Substitutions in a minibinder against a DUF86 protein

The target was a DUF86 domain-containing protein from the DPANN group of archaea. Its site was a mostly helical surface with an adjoining loop, mixing charged, polar and hydrophobic side chains.

Target sequence: MMDAKKKILSKLEEMNRYLGELEDILPEKEREYLRDLTIRRACEKTVESAIEAVISIISIVVSSNKLGLPQSEDDLIDTIEKKKILSQETAEKIRQMKGFRNILVHKYGEIDDALSYQFLTEEIDDFSQFEKEIKACLASQQL

Starting binder, 63 residues: MSEDEELFRSVVEAIKKALERGDIAELRKIYRELLAKRGDQVPDDALDVFYFFLARYRKRKRQ

Co-folded model of the target and the binder:
Amino acid sequence: MMDAKKKILSKLEEMNRYLGELEDILPEKEREYLRDLTIRRACEKTVESAIEAVISIISIVVSSNKLGLPQSEDDLIDTIEKKKILSQETAEKIRQMKGFRNILVHKYGEIDDALSYQFLTEEIDDFSQFEKEIKACLASQQL
Amino acid sequence: MSEDEELFRSVVEAIKKALERGDIAELRKIYRELLAKRGDQVPDDALDVFYFFLARYRKRKRQ
Repeated sequence: MMDAKKKILSKLEEMNRYLGELEDILPEKEREYLRDLTIRRACEKTVESAIEAVISIISIVVSSNKLGLPQSEDDLIDTIEKKKILSQETAEKIRQMKGFRNILVHKYGEIDDALSYQFLTEEIDDFSQFEKEIKACLASQQL
Repeated sequence: MSEDEELFRSVVEAIKKALERGDIAELRKIYRELLAKRGDQVPDDALDVFYFFLARYRKRKRQ
């Protein structure tokens, strides 16, 4: 029975390790990303892991704060937004992350590699905002 | 192979084509159909993908 706060902080560190790895491997030029299959697969796996960490953190927050028994990842995000633990803007960004993850994990449709590069280069700040809001929640919930 | 997998791929492809053509009426139709089926796994997954593609499309247009 570990402290939920410690679990969340550990998952945030894990998330940040994946983001650091992504920065190390992601080419500065879109053309290089589009050209290199190995780089694309590495970036896809790395960001998938970061998104899974985000979802896991939300699950721990909802469970440890007894905010209900969500039946899906959508319920998790709805709950955390309704309880104002995450802002509406951040919740929307997480829904977009889920959409990207669903494409990567399920392989149900073709992914547009240019759109993937756009997501990978533009969404790093969204993870930082998520972390900021989670840490603010932890500070207030430490009552 | 499965009906669920074929449905998901079909919906995702329809979203992509409507966005490529700028077909706002078709995008609205797809959105309403997905919302009408909230609670089913495939429509829920496709709705998440709809939001992802729409957000990326809007960013491309602003450039």

All structures and binding effects here were computed from modelled interfaces, and none was measured. Each mutant was built on the best design so far, which I call the baseline.

The first mutant was F52I, in binder helix 3. The starting design had no reliable pose, so Phe52 had no assignable contacts. The sequence containing F52I was predicted to bind more loosely. It could not be placed either, leaving the reason unknown.

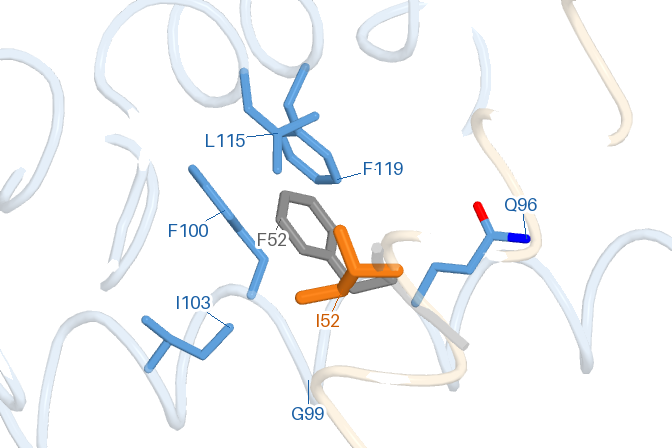
F52I near target Phe100, Ile103 and Phe119, with the old side chain gray, the new one orange and target residues blue. Dashes in these pictures mark polar contacts in a single prediction; a bond that most other predictions lack is treated as absent in the text.

R9Q+D45H replaced charged residues in helices 1 and 3, whose partners were likewise unknown. Compared with the baseline, it was predicted to reduce affinity. There was still no trustworthy pose to interpret.

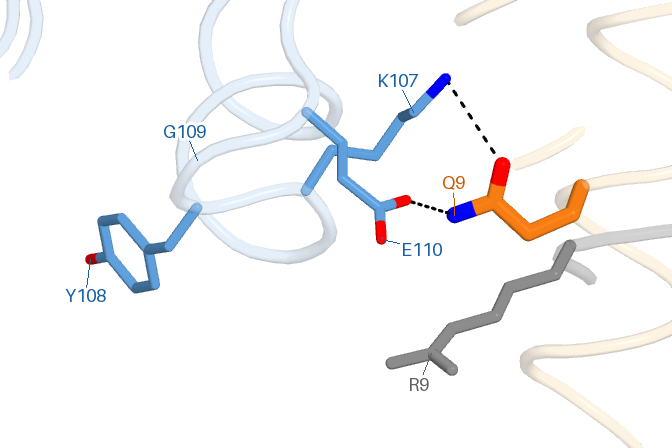
R9Q beside target Lys107, Tyr108, Gly109 and Glu110.

R28E+A55G reversed a charge in helix 2 and removed a methyl group in helix 3, again without known contacts. According to the model, binding was about the same, and the pose remained uncertain. The pair was not kept.

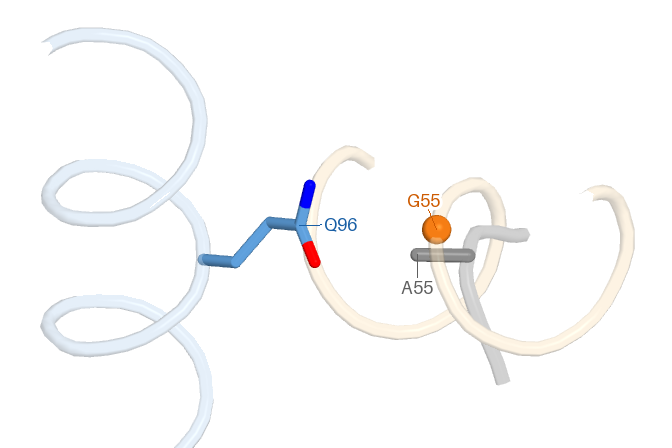
A55G beside target Gln96.

E5Q+V49A neutralized an acid in helix 1 and shortened a side chain in helix 3, neither with an established partner. In this mutant, the predicted hold on the target was weaker, with no dependable contacts to explain why.

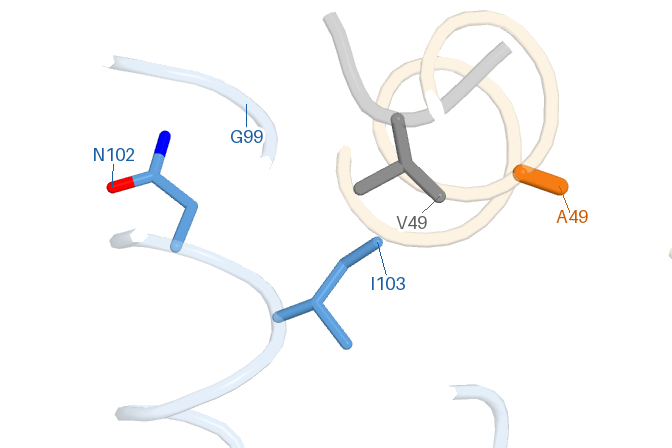
V49A near target Gly99, Asn102 and Ile103.

D48M exchanged a helix 3 aspartate, its contacts also undefined, for a flexible nonpolar side chain. The binder bearing it far outperformed the baseline in the prediction and replaced it. A clear pose emerged, with Met48 against target Asp74, Arg95 and Lys98. Methionine probably suited the aliphatic stems of the two basic residues, whereas aspartate may have been repelled by Asp74.

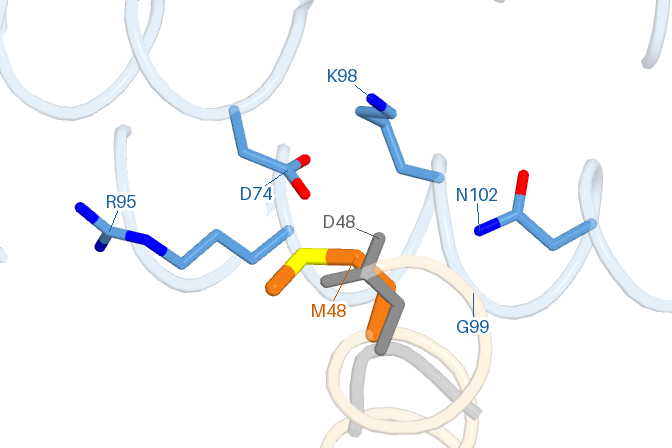
D48M among target Asp74, Arg95 and Lys98.

R56M removed a helix 3 arginine that hydrogen-bonded to target Gln96, touched Leu115 and formed a salt bridge with Glu123, but sat near the positive Lys93. It made little difference to predicted binding and was not kept. Met56 lay against target Gln118, Phe119 and Glu123, with a backbone hydrogen bond to Gln118. Binder Tyr57 gained contact with target Leu115, while binder Lys59 lost its salt bridge to target Glu122. New packing seemingly offset the lost polar interactions.

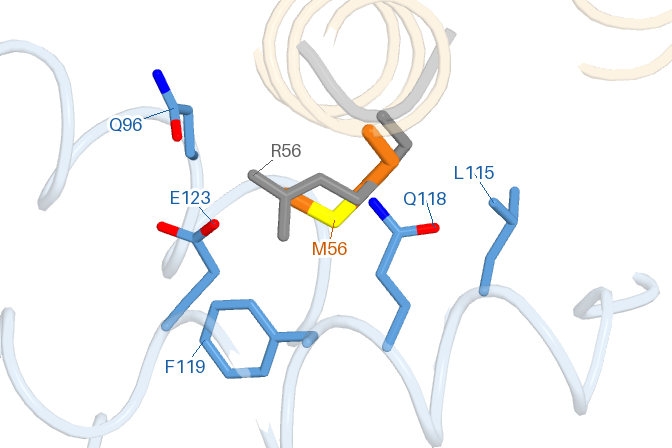
R56M near target Gln96, Leu115, Gln118, Phe119 and Glu123.

R9K+M48F+R56K changed binder Arg9, which lay against target Tyr108 and hydrogen-bonded to its backbone, along with Met48 and Arg56, whose contacts were described above. This sequence was predicted to bind far more loosely and had no reliable pose. A rigid ring may have fitted poorly at position 48, though either lysine could also have contributed.

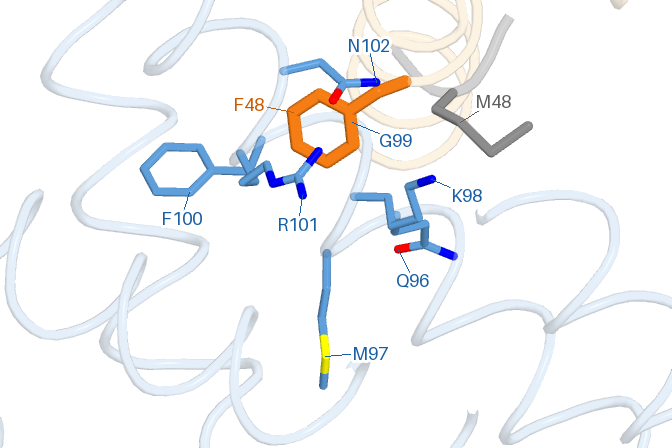
M48F overlaid on the baseline pose, near target Lys98, Gly99 and Asn102.

D45L+Y51Q altered helix 3, where Asp45 hydrogen-bonded to target His106 and made a backbone hydrogen bond with Asn102, and Tyr51 rested on target Arg95. Relative to the baseline, the pair was predicted to reduce affinity sharply, and the pose became uncertain. Leucine's inability to make a side-chain hydrogen bond or the loss of the ring against arginine might explain it.

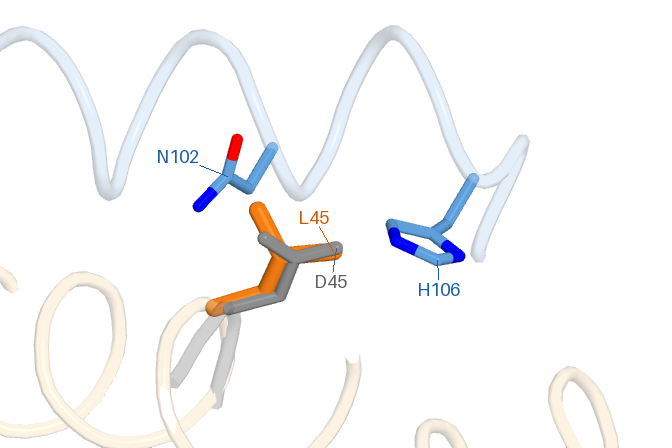
D45L overlaid on the baseline pose, beside target Asn102 and His106.

R28E+M48L+R56Q changed binder Arg28, which had no consistent partner, Met48 by target Arg95 and Lys98, and Arg56 by target Glu123. According to the model, binding decreased greatly, and no clear pose survived. Branched leucine may lack methionine's reach, but the removal of both arginines confounds that reading.

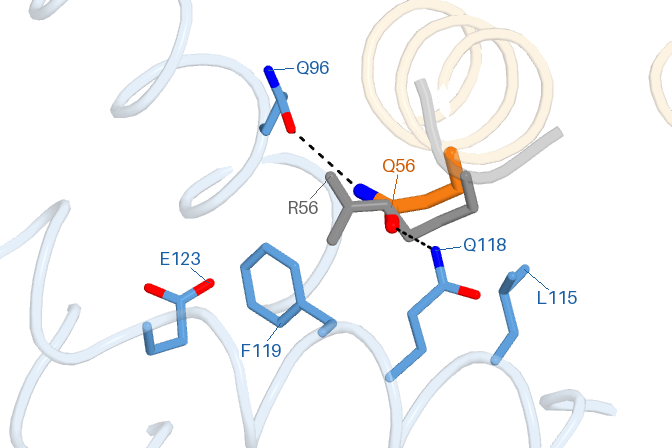
R56Q near target Gln96, Leu115 and Glu123.

K16I+F52S+R56W replaced binder Lys16, which hydrogen-bonded to the backbone of target Glu110, along with Phe52 and the salt-bridging Arg56. Phe52 had nestled among target Gln96, Gly99, Phe100, Ile103 and Phe119. The mutant's modelled hold was far weaker, and its placement was unresolved. I suspect that small, polar serine left this largely hydrophobic patch uncovered, though it was not tested alone.

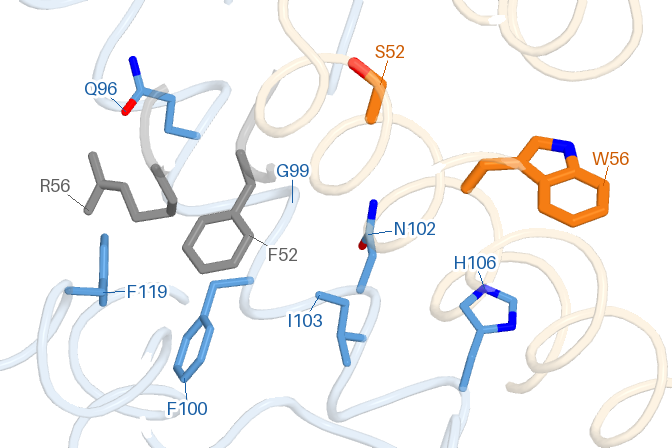
F52S+R56W overlaid on the baseline pose, near target Phe100, Ile103 and Phe119.

K16L+R56M+R60N changed the binder's contacts with target Glu110 and Glu123 again, and also replaced Arg60, which leaned on target Leu115. The binder bearing these substitutions outperformed the baseline computationally, and all three were carried forward. Leu16 grazed target Tyr108, Met56 met Leu115, Gln118 and Phe119, and Asn60 hydrogen-bonded to Gln118. Since R56M alone had been neutral, the gain probably needed at least one of the other two.

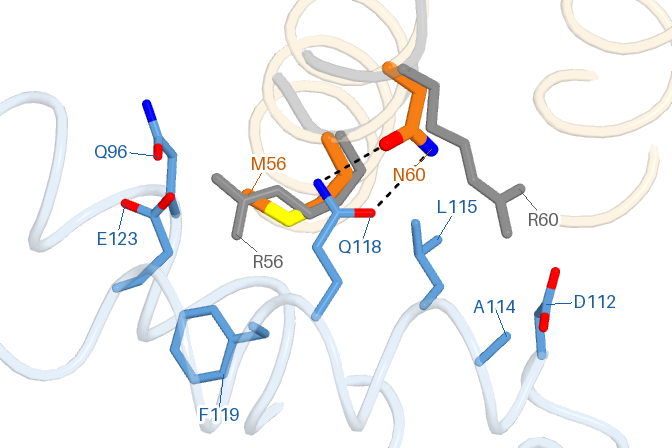
R56M+R60N near target Leu115, Gln118, Phe119 and Glu123.

L19Q replaced a helix 1 leucine that made no persistent target contact. It made predicted binding far weaker, with no dependable pose. Interface contacts did not explain this, but Leu19 may have supported the binder's own hydrophobic core.

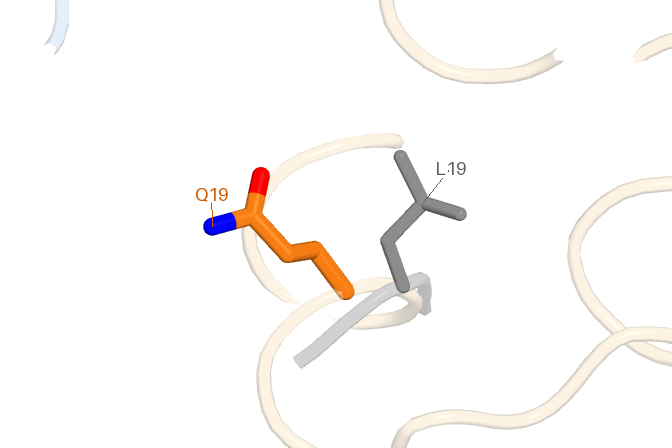
L19Q overlaid on the baseline pose, with no target residue close enough to draw.

V12T+K59V changed binder Val12, which touched target Tyr108, and binder Lys59, now salt-bridged to target Glu123 while close to Lys93. The sequence containing both was expected to bind far more loosely and could not be placed reliably. Added polarity beside the ring, loss of the charge pair, or both could have been responsible.

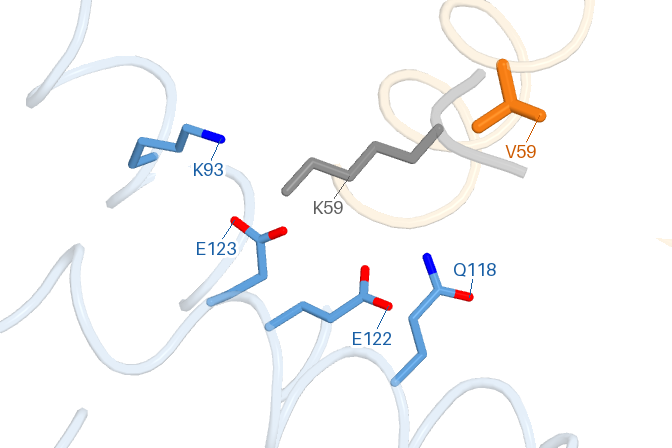
K59V overlaid on the baseline pose, near target Lys93, Glu122 and Glu123.

F8N removed a helix 1 ring that rested against target His106. Compared with the baseline, it was predicted to reduce affinity greatly, and the pose was no longer well defined. Small, polar asparagine presumably could not reproduce that packing.

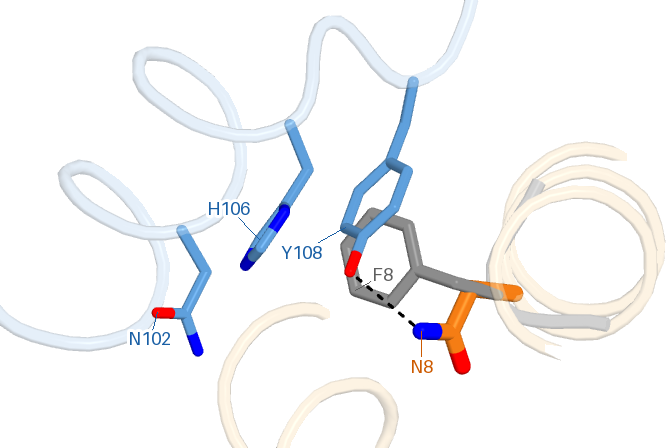
F8N near target Asn102, His106 and Tyr108.

E5D+V12L shortened binder Glu5, which touched and hydrogen-bonded to target His106, and enlarged binder Val12 beside target Tyr108. According to the model, binding fell steeply. Leu12 still met Tyr108 and Asp5 kept the hydrogen bond, but His106 lost both its packing with position 5 and its hydrogen bond to binder Asp45. This region appeared sensitive to side-chain length even with the chemistry conserved.

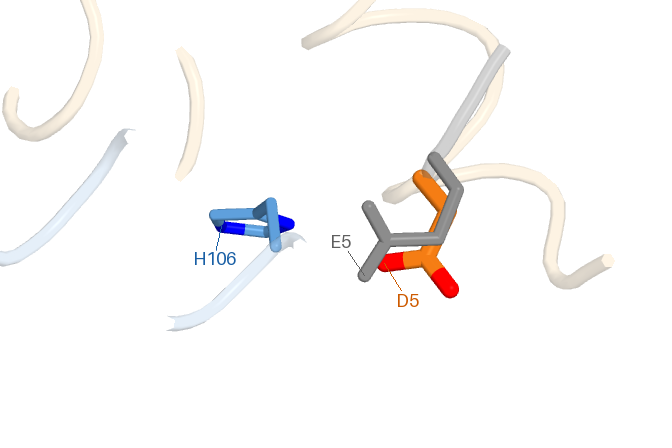
E5D beside target His106.

F53L+L54V trimmed two helix 3 residues: Phe53 contacted target Ile103 and Leu115, while Leu54 had no regular partner. In this mutant the predicted hold was stronger, and it became the baseline. Leu53 only brushed target Ile111 and Leu115, and Val54 still had no regular partner. Binder Arg9 gained a hydrogen bond to the backbone of target Lys107, while binder Met56 lost contact with target Leu115. The smaller side chains may have let the helices settle differently, but the local contacts did not explain the gain.

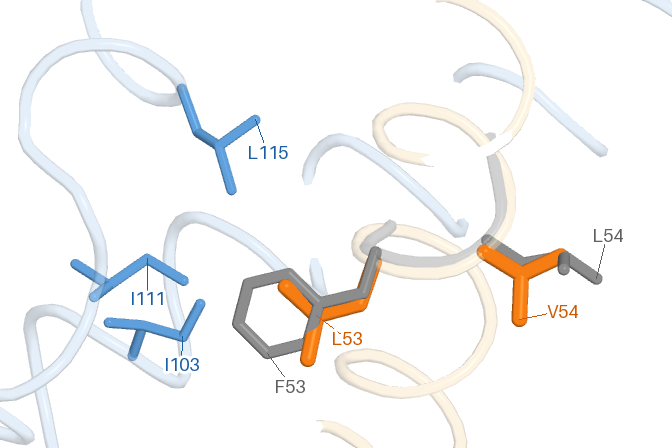
F53L+L54V near target Ile103, Ile111 and Leu115.

E13N+F52I+K59E changed binder Glu13 against target Tyr108, Phe52 in its hydrophobic patch, and Lys59 opposite target Glu123. The binder bearing them fell far below the baseline in predicted binding and lacked a clear pose. Glu59 would probably repel Glu123, and F52I had already fared worse alone, although in a design whose pose was uncertain.

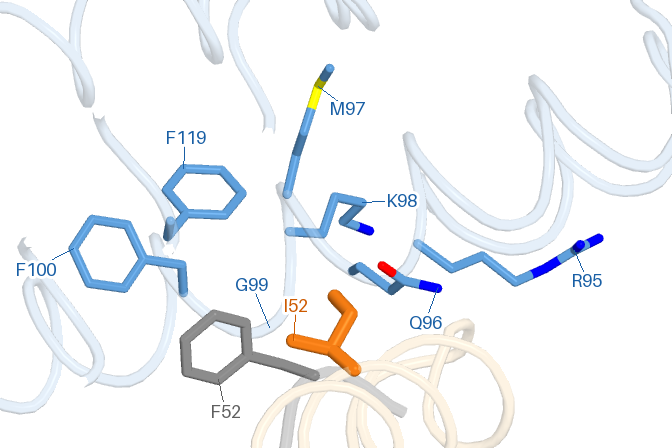
F52I overlaid on the baseline pose, near target Gln96, Gly99, Phe100 and Phe119.

The best design was K16L+D48M+F53L+L54V+R56M+R60N, which had a confidently modelled interface and far better predicted binding than the start.

Its sequence: MSEDEELFRSVVEAILKALERGDIAELRKIYRELLAKRGDQVPDDALMVFYFLVAMYRKNKRQ

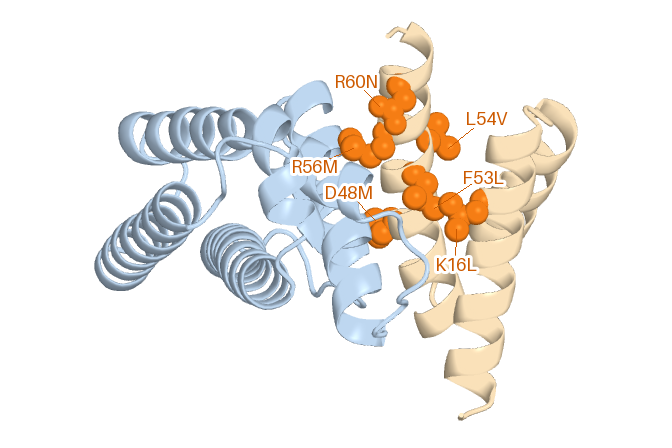
The final complex, with the target pale blue, the binder pale orange and side chains that differ from the start as orange spheres.

For this target, the predictions favored a binder whose helix 3 carried a flexible, nonpolar Met48 against target Arg95 and Lys98, the only gain traced to a single substitution, and an aromatic Phe52 over target Gly99, Phe100, Ile103 and Phe119. Around these, the favored design paired binder Asp45 with target His106, Tyr51 with Arg95, and a positive Lys59 with Glu123. Uncharged residues at binder positions 16, 56 and 60 and smaller hydrophobic ones at 53 and 54 helped as groups. On helix 1, the predictions favored Glu5 and an aromatic Phe8 against target His106, with a compact Val12 against target Tyr108.

They argued against aspartate at binder position 48, isoleucine at 52, and polar replacements for Phe8 or Leu19. Less certainly, because the substitutions came in combinations, they also disfavored leucine or phenylalanine at 48, serine at 52, resizing positions 5 and 12, and removing the positive charge at 59.